Side-chain swaps in a minibinder against a Bacillota helix-turn-helix protein

A phenylalanine near the end of the target chain stood out at this site, with a cluster of binder side chains gathered around its ring. The target was a helix-turn-helix protein from Bacillota, possibly a single domain of it, and the binder was a 79-residue minibinder. All structures and binding outcomes here were computed, and none was measured.

Target sequence: MERKHVDKYKKIGQAIKETRKAKGLSQADLAKKIGMSKSYISKIEAPNTDKPFSLEILFDISEALDVPITSFFRYIDKI

Starting binder: SNLPPELRPVNAAQLRQLLKLFDRLFDLAEGEISDPRVLRRERRRLKAVLRRMARRGKSAAEFRRALPRFMRRVLAEYA

The predicted pose of the binder on its target:
Amino acid sequence: MERKHVDKYKKIGQAIKETRKAKGLSQADLAKKIGMSKSYISKIEAPNTDKPFSLEILFDISEALDVPITSFFRYIDKI
Amino acid sequence: SNLPPELRPVNAAQLRQLLKLFDRLFDLAEGEISDPRVLRRERRRLKAVLRRMARRGKSAAEFRRALPRFMRRVLAEYA
């Protein structure tokens, strides 16, 4: 069974979580910055589906956390 | 150079990393654009733009700003 899309999003979500925490932001803080709910951020950071968020949201988070988007791919072997 | 690293022109190794990042972002966008001919054409066109930016001495900061703009435009036009 091909589960690699879910695993990819889990790795991206973990990198987002770590980056948010390093910046001293709560999930609620990040949610407010990008105009989303805290629950939405929680699902992004611990996804259980194969497409939990759009590419647009990923760029929004990169801007809100003021980090290069490459930061979110650090656990993906092919980058 | 006395410039901050993000203002220095991207070198060949950094360009390779940016092109790999672009491919990963574009792969994520494939679920949002249904026409495979558009996907192939836009991927090729935007990679050419990125290579031209590097030849013109564009900085890491300029790539960081341009890449989300390019991806958002493709999604806005074809998604």

That phenylalanine was target F73. In the starting model, L21, R24, L25 and L28 on the binder's first helix lay against it, while binder E32 made a hydrogen bond to the backbone of target L55. From the binder's third helix, P68, M71 and R72 met target F59, L75 touched target L55, and R64 rested on the target's own P68. Binder R72 also paired with target E56, D60 and E63. Each trial made one swap in the incumbent, meaning the best design up to that point, and was judged against it.

1. Adding E32R to the binder was predicted to weaken binding. The glutamate had been hydrogen bonded to the backbone of target L55, and with arginine in its place the complex could not be modelled reliably. A carboxylate can accept a hydrogen bond from a backbone amide and an arginine side chain cannot, which may explain the loss. The starting design remained the incumbent.

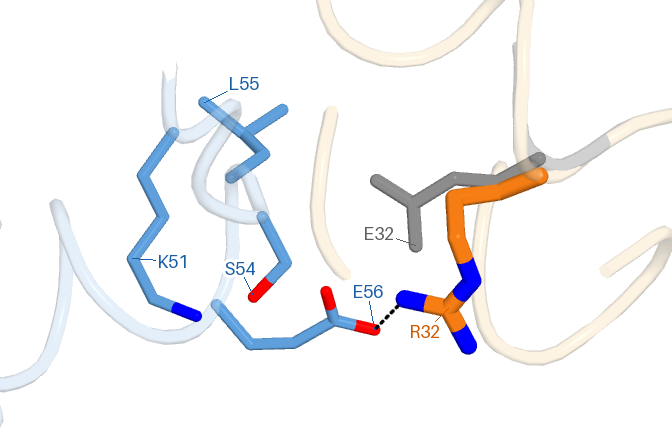
The E32R swap beside target K51, S54, L55 and E56, with the old side chain in gray, the new one in orange and target residues in blue. Throughout, dashed lines are the polar contacts of just the one model drawn; some don't hold up in repeat predictions, and the text doesn't count them.

2. With P68M, on the binder's third helix, predicted binding was severely compromised. The proline had rested against target F59, whereas the methionine variant had no dependable placement on the target. A compact, rigid ring may have suited the space beside that aromatic side chain better than a long, flexible one, though no reliable contacts were available to show this. The proline stayed.

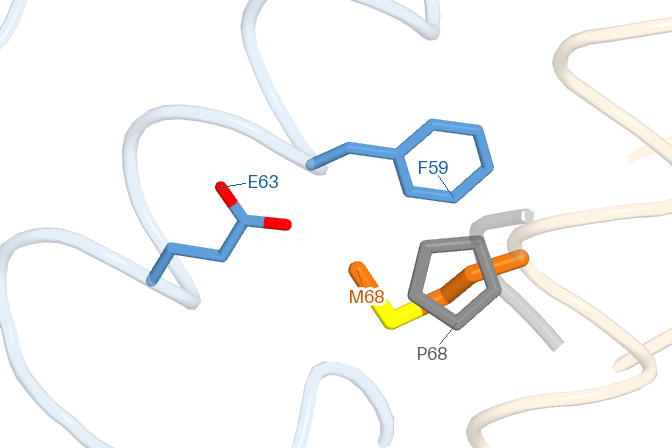
The binder's P68M swap, shown with target F59 and E63.

3. The sequence containing R64N was computed to bind the target more tightly. Arginine and asparagine at this third-helix position both lay against target P68, so the contacts did not explain the gain. They showed only that a short, neutral side chain could keep the contact made by a long, charged one. R64N was carried forward.

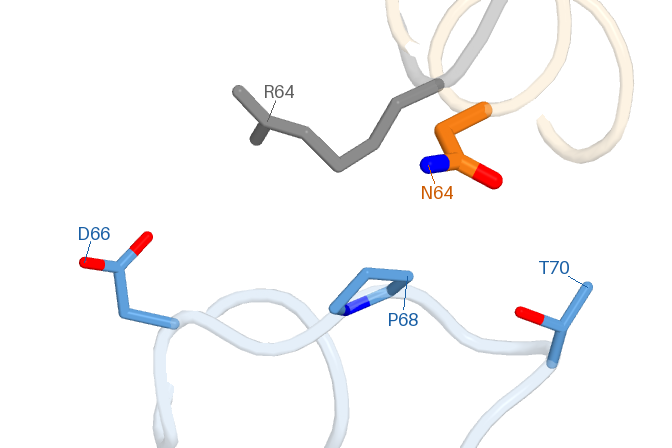
The R64N swap near target D66, P68 and T70.

4. The R24I variant was predicted to associate more readily than the incumbent. Arginine on the first helix had touched target F73 and I76, and isoleucine kept both while also reaching target K8 and I79. Nearby, binder L21 gained target I79, binder E32 gained target K51, and binder L28 exchanged target F73 for H5. A branched hydrocarbon probably suited this largely nonpolar patch better than a charged group did, especially with a target lysine close by. The incumbent became R24I/R64N.

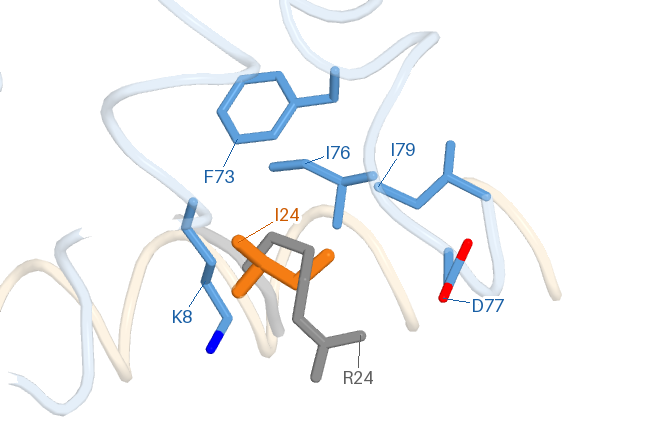
The R24I swap among target K8, F73, I76, D77 and I79.

5. The binder bearing D27P was expected to stick far worse than the incumbent. The backbone of binder D27 had formed a hydrogen bond with target H5, whereas proline merely leaned on that histidine. Binder L28 also lost target K8, and binder E32 lost its contact and salt bridge with target K51. Proline lacks the amide hydrogen that a helix relies on, so local distortion may have added to the cost of the missing bond. The swap was dropped.

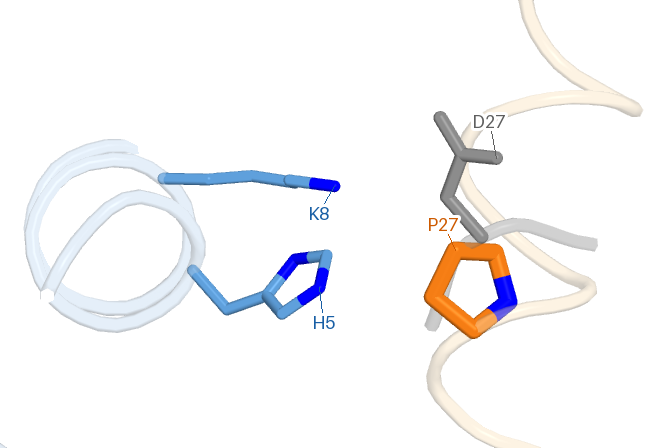
The D27P swap next to target H5 and K8.

6. A29W came out far behind the incumbent in predicted binding. The first-helix alanine had only grazed target L55, and tryptophan made fuller contact with it. Binder L75 gained target E56, but binder E32 left target S54, and binder R72 lost both its contact and its salt bridge with target E56. The large ring appeared to gain its contact by unsettling polar interactions on both helices. Alanine was retained.

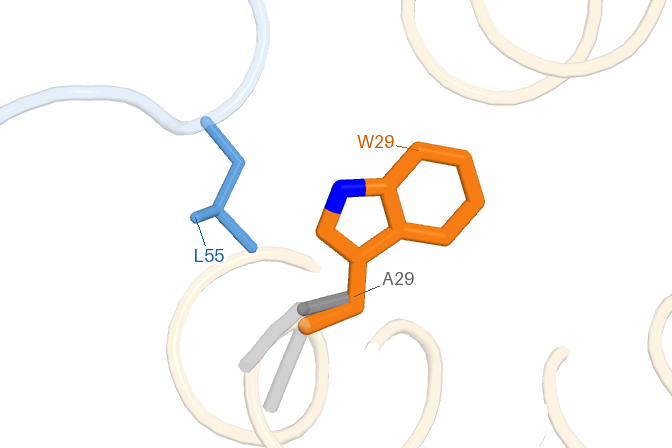
The A29W swap, shown with target L55.

7. Introducing E32N was predicted to make binding much weaker. In the incumbent, the glutamate touched target K51, S54 and L55, with a salt bridge to the lysine and a hydrogen bond to the leucine's backbone. Asparagine held no lasting contact with the target. Binder D27 settled against target H5, while binder L28 lost target K8. Being polar was evidently not enough here, and the shorter, neutral side chain probably lacked both the reach and the charge. E32 stayed.

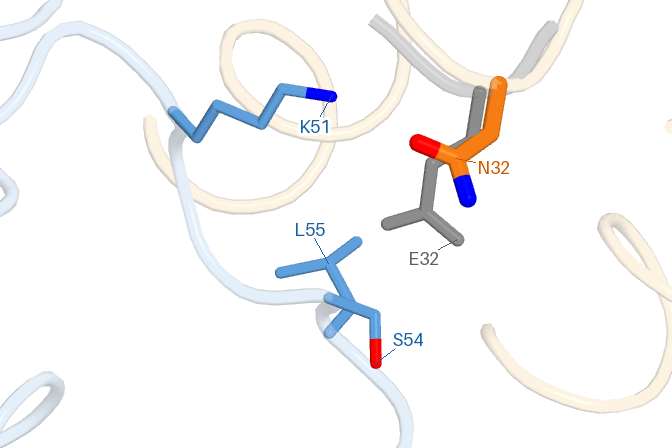
The E32N swap beside target K51, S54 and L55.

8. When D27N was made, modelled binding was badly impaired. Asparagine lay against target H5, but the backbone hydrogen bond to that residue disappeared. Binder I24 lost target I79 and binder L28 lost target H5 and K8, although binder M71 gained target L55. Since asparagine is close to aspartate in size, the result suggested that negative charge helped seat this stretch of helix against the target's basic amino-terminal region. The incumbent stood.

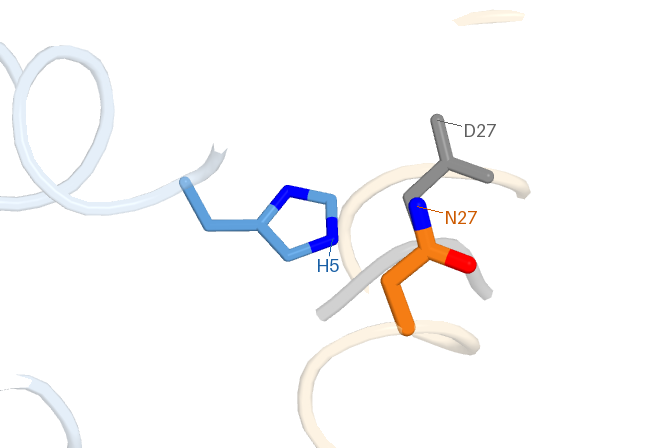
The D27N swap, shown with target H5.

9. The sequence containing E30L bound much more loosely in the prediction. This first-helix glutamate had formed a salt bridge with target K4 and a hydrogen bond with target H5, and leucine found no consistent partner. Binder L28 also lost target K8, and binder E32 lost its salt bridge to target K51. A hydrocarbon could replace neither of E30's polar interactions, which was the likely cause. The swap was not kept.

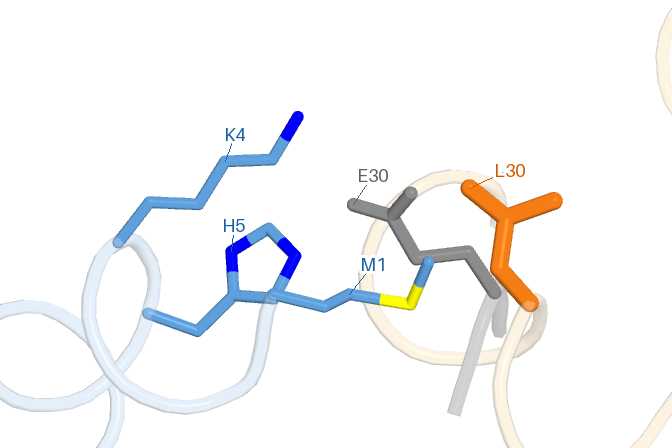
The E30L swap near target M1, K4 and H5.

10. The L28S variant was computed to associate far less readily than the incumbent. The leucine had nestled among target H5, K8, Y9 and L55, spanning two target helices. The serine variant gave no trustworthy bound arrangement, so its contacts could not be read. A small hydroxyl side chain would presumably leave much of that space empty and bury little nonpolar surface. Leucine was retained.

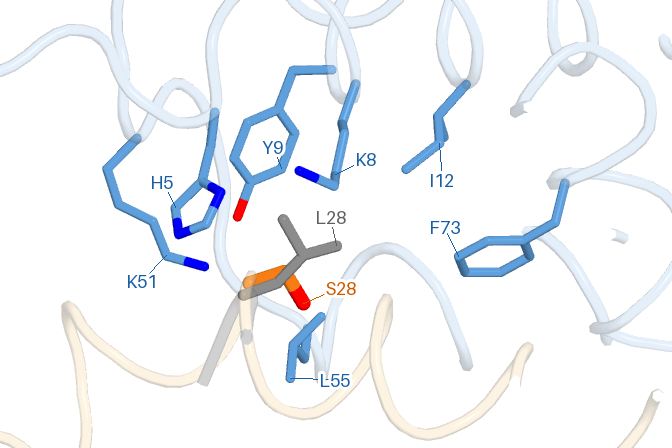
The L28S variant laid onto the earlier design's pose, with target H5, K8, Y9, I12, K51, L55 and F73.

11. The binder bearing M71F was predicted to stick about as well as the incumbent. Methionine and phenylalanine each met target F59 from the third helix, and the only other change was that binder L28 lost target K8. Either nonpolar side chain seemed able to cover this spot, with no evident reward for bringing two aromatic rings together. The incumbent kept M71.

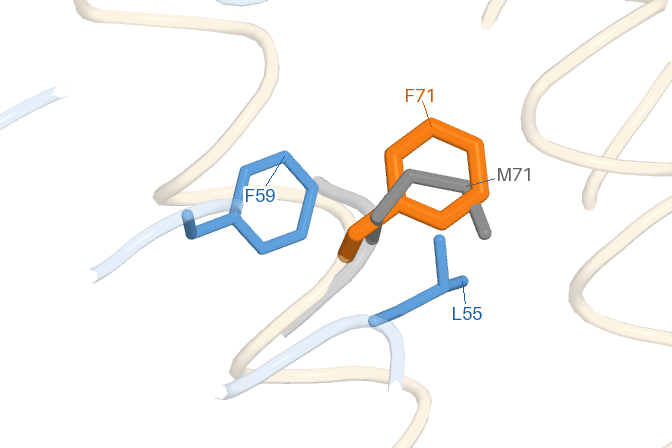
The M71F swap beside target L55 and F59.

12. L25I came out roughly level with the incumbent in computed binding. Leucine had touched target F73, and isoleucine kept that contact while adding target L55. The two isomers apparently served this hydrophobic surface about equally well, and an extra contact did not by itself make a better design. The swap was not carried forward.

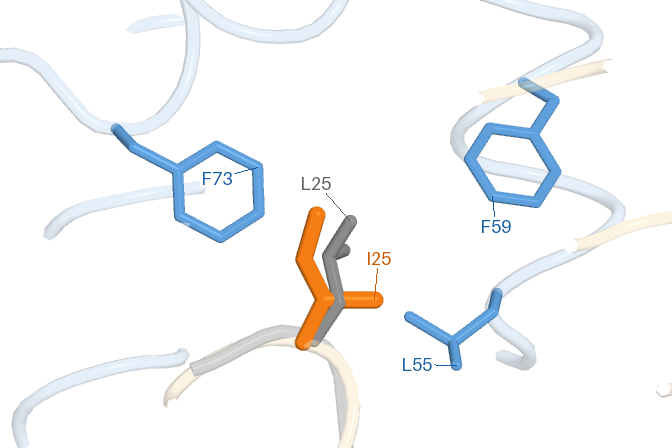
The L25I swap among target L55, F59 and F73.

13. Adding Q17E made little difference to predicted binding. Neither glutamine nor glutamate at this first-helix position engaged the target consistently, which probably explained why the new charge was tolerated. Binder L21 and I24 both lost target I79, and binder L28 lost target H5, suggesting that those contacts contributed little. The incumbent was unchanged.

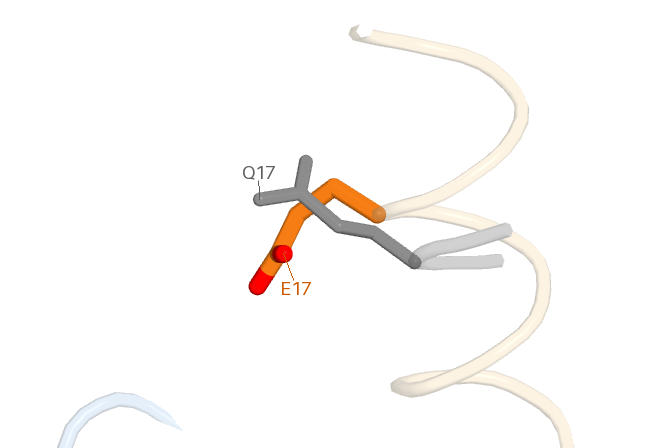
The Q17E swap, with no target residue close enough to be drawn.

14. With R72A, binding was expected to suffer heavily. The third-helix arginine had lain along target E56 and F59 and formed salt bridges with target E56, D60 and E63. Alanine only brushed target F59, and binder L21 also lost target I79. Arginine probably did two jobs, covering the aromatic ring with its long stem and answering the acidic cluster with its charged tip, and a methyl group could do neither. R72 stayed.

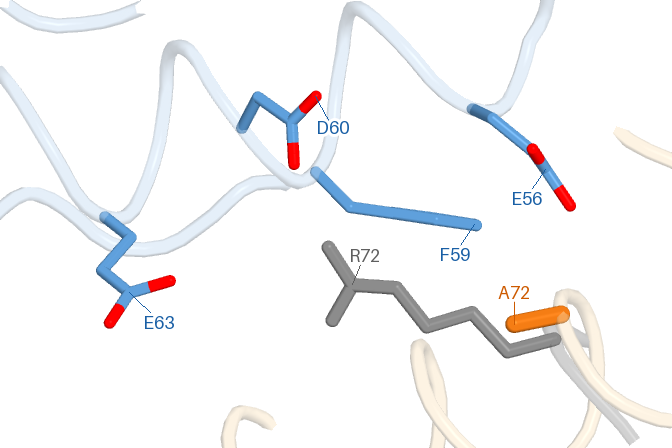
The R72A swap, shown with target E56, F59, D60 and E63.

15. The sequence containing L21Y was predicted to bind more tightly. Leucine on the first helix had touched target T70, F73 and I79, and tyrosine kept only T70 and F73. Binder I24 also lost target I79, and binder L28 lost target K8. The contacts alone did not account for the gain, although the broad aromatic ring may have fitted the surface around target F73 more closely. The incumbent became L21Y/R24I/R64N.

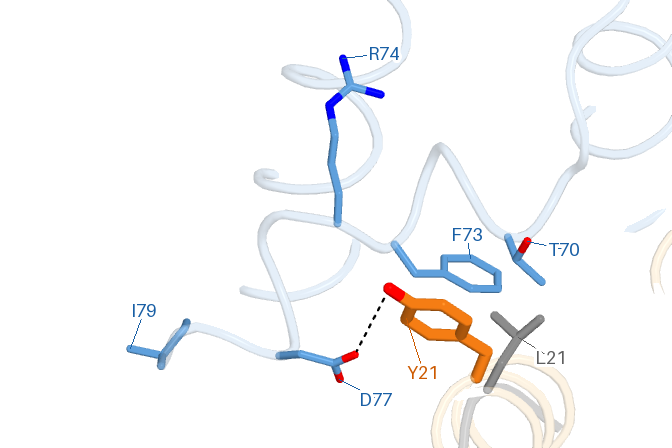
The L21Y swap among target T70, F73, R74, D77 and I79.

16. The E32F variant was modelled as associating far less readily than the incumbent. Phenylalanine preserved the glutamate's contact with target S54 but gave up the hydrogen bond to the backbone of target L55. Together with the arginine and asparagine results, this suggested that the position needed a hydrogen bond acceptor with sufficient reach, and that bulk was no substitute. The swap was dropped.

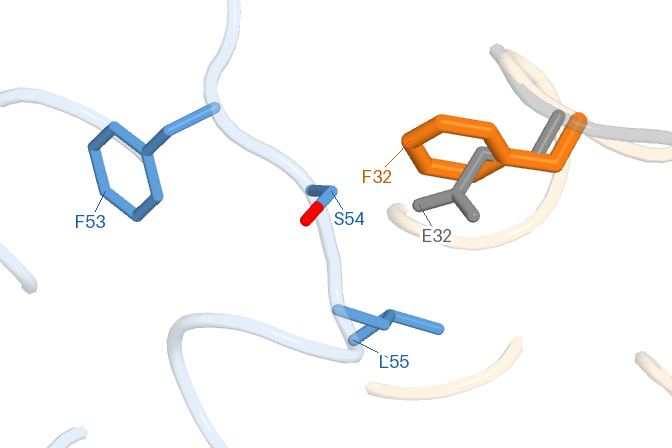
The E32F swap beside target F53, S54 and L55.

17. The binder bearing D27Y was predicted to stick less well than the incumbent. In this background, the aspartate had a salt bridge with target K8 as well as its backbone hydrogen bond to target H5. Tyrosine lost both and instead lay across target H5, K8 and I79, while binder L25 gained target F59 and binder L28 gained target F73. The added packing may have partly offset the loss of charge, a loss shared with the proline and asparagine variants. D27 was retained.

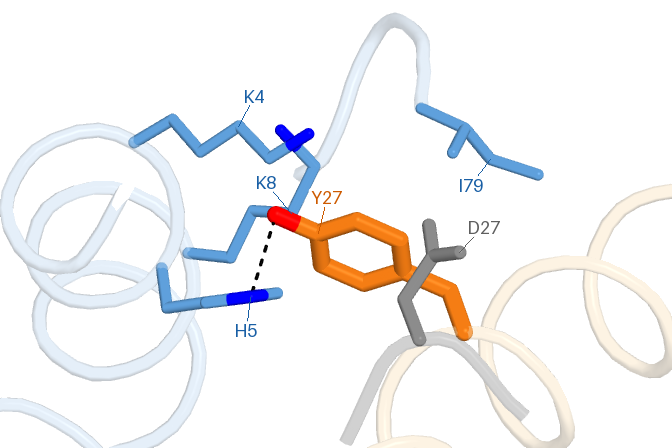
The D27Y swap near target K4, H5, K8 and I79.

The best design overall was L21Y/R24I/R64N. Its predicted binding was far better than that of the starting binder, and its interface was modelled with confidence.

Final binder: SNLPPELRPVNAAQLRQLLKYFDILFDLAEGEISDPRVLRRERRRLKAVLRRMARRGKSAAEFNRALPRFMRRVLAEYA

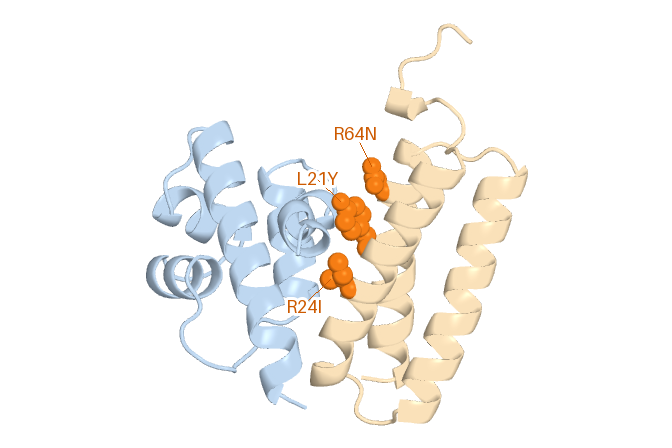
The whole final complex, with the target in pale blue, the binder in pale orange and the side chains that differ from the start as orange spheres.

Against this target, the predictions favored a nonpolar face on the binder's first helix, with Y21, I24 and L25 around target F73 and with L28 against target Y9 and L55. Tyrosine was preferred to leucine at binder position 21 and isoleucine to arginine at 24, while 25 took leucine or isoleucine. On the third helix, they favored proline at binder position 68 and either methionine or phenylalanine at 71 over target F59, along with asparagine rather than arginine at 64. Binder L75 covered target L55 but was never varied.

Around that face, the predictions favored specific charges: binder R72 toward target E56, D60 and E63, binder D27 and E30 near target K4, H5 and K8, and binder E32 within reach of the target L55 backbone. E30 made no steady contact in the final model, so its case rested on the one swap tried there. The changes to avoid were removing or reversing those charges, putting proline at binder position 27, shrinking 28 to a small polar residue, and placing a larger side chain at 29 or 68. Where new packing came at the price of a hydrogen bond or salt bridge, the predictions favored keeping the polar interaction.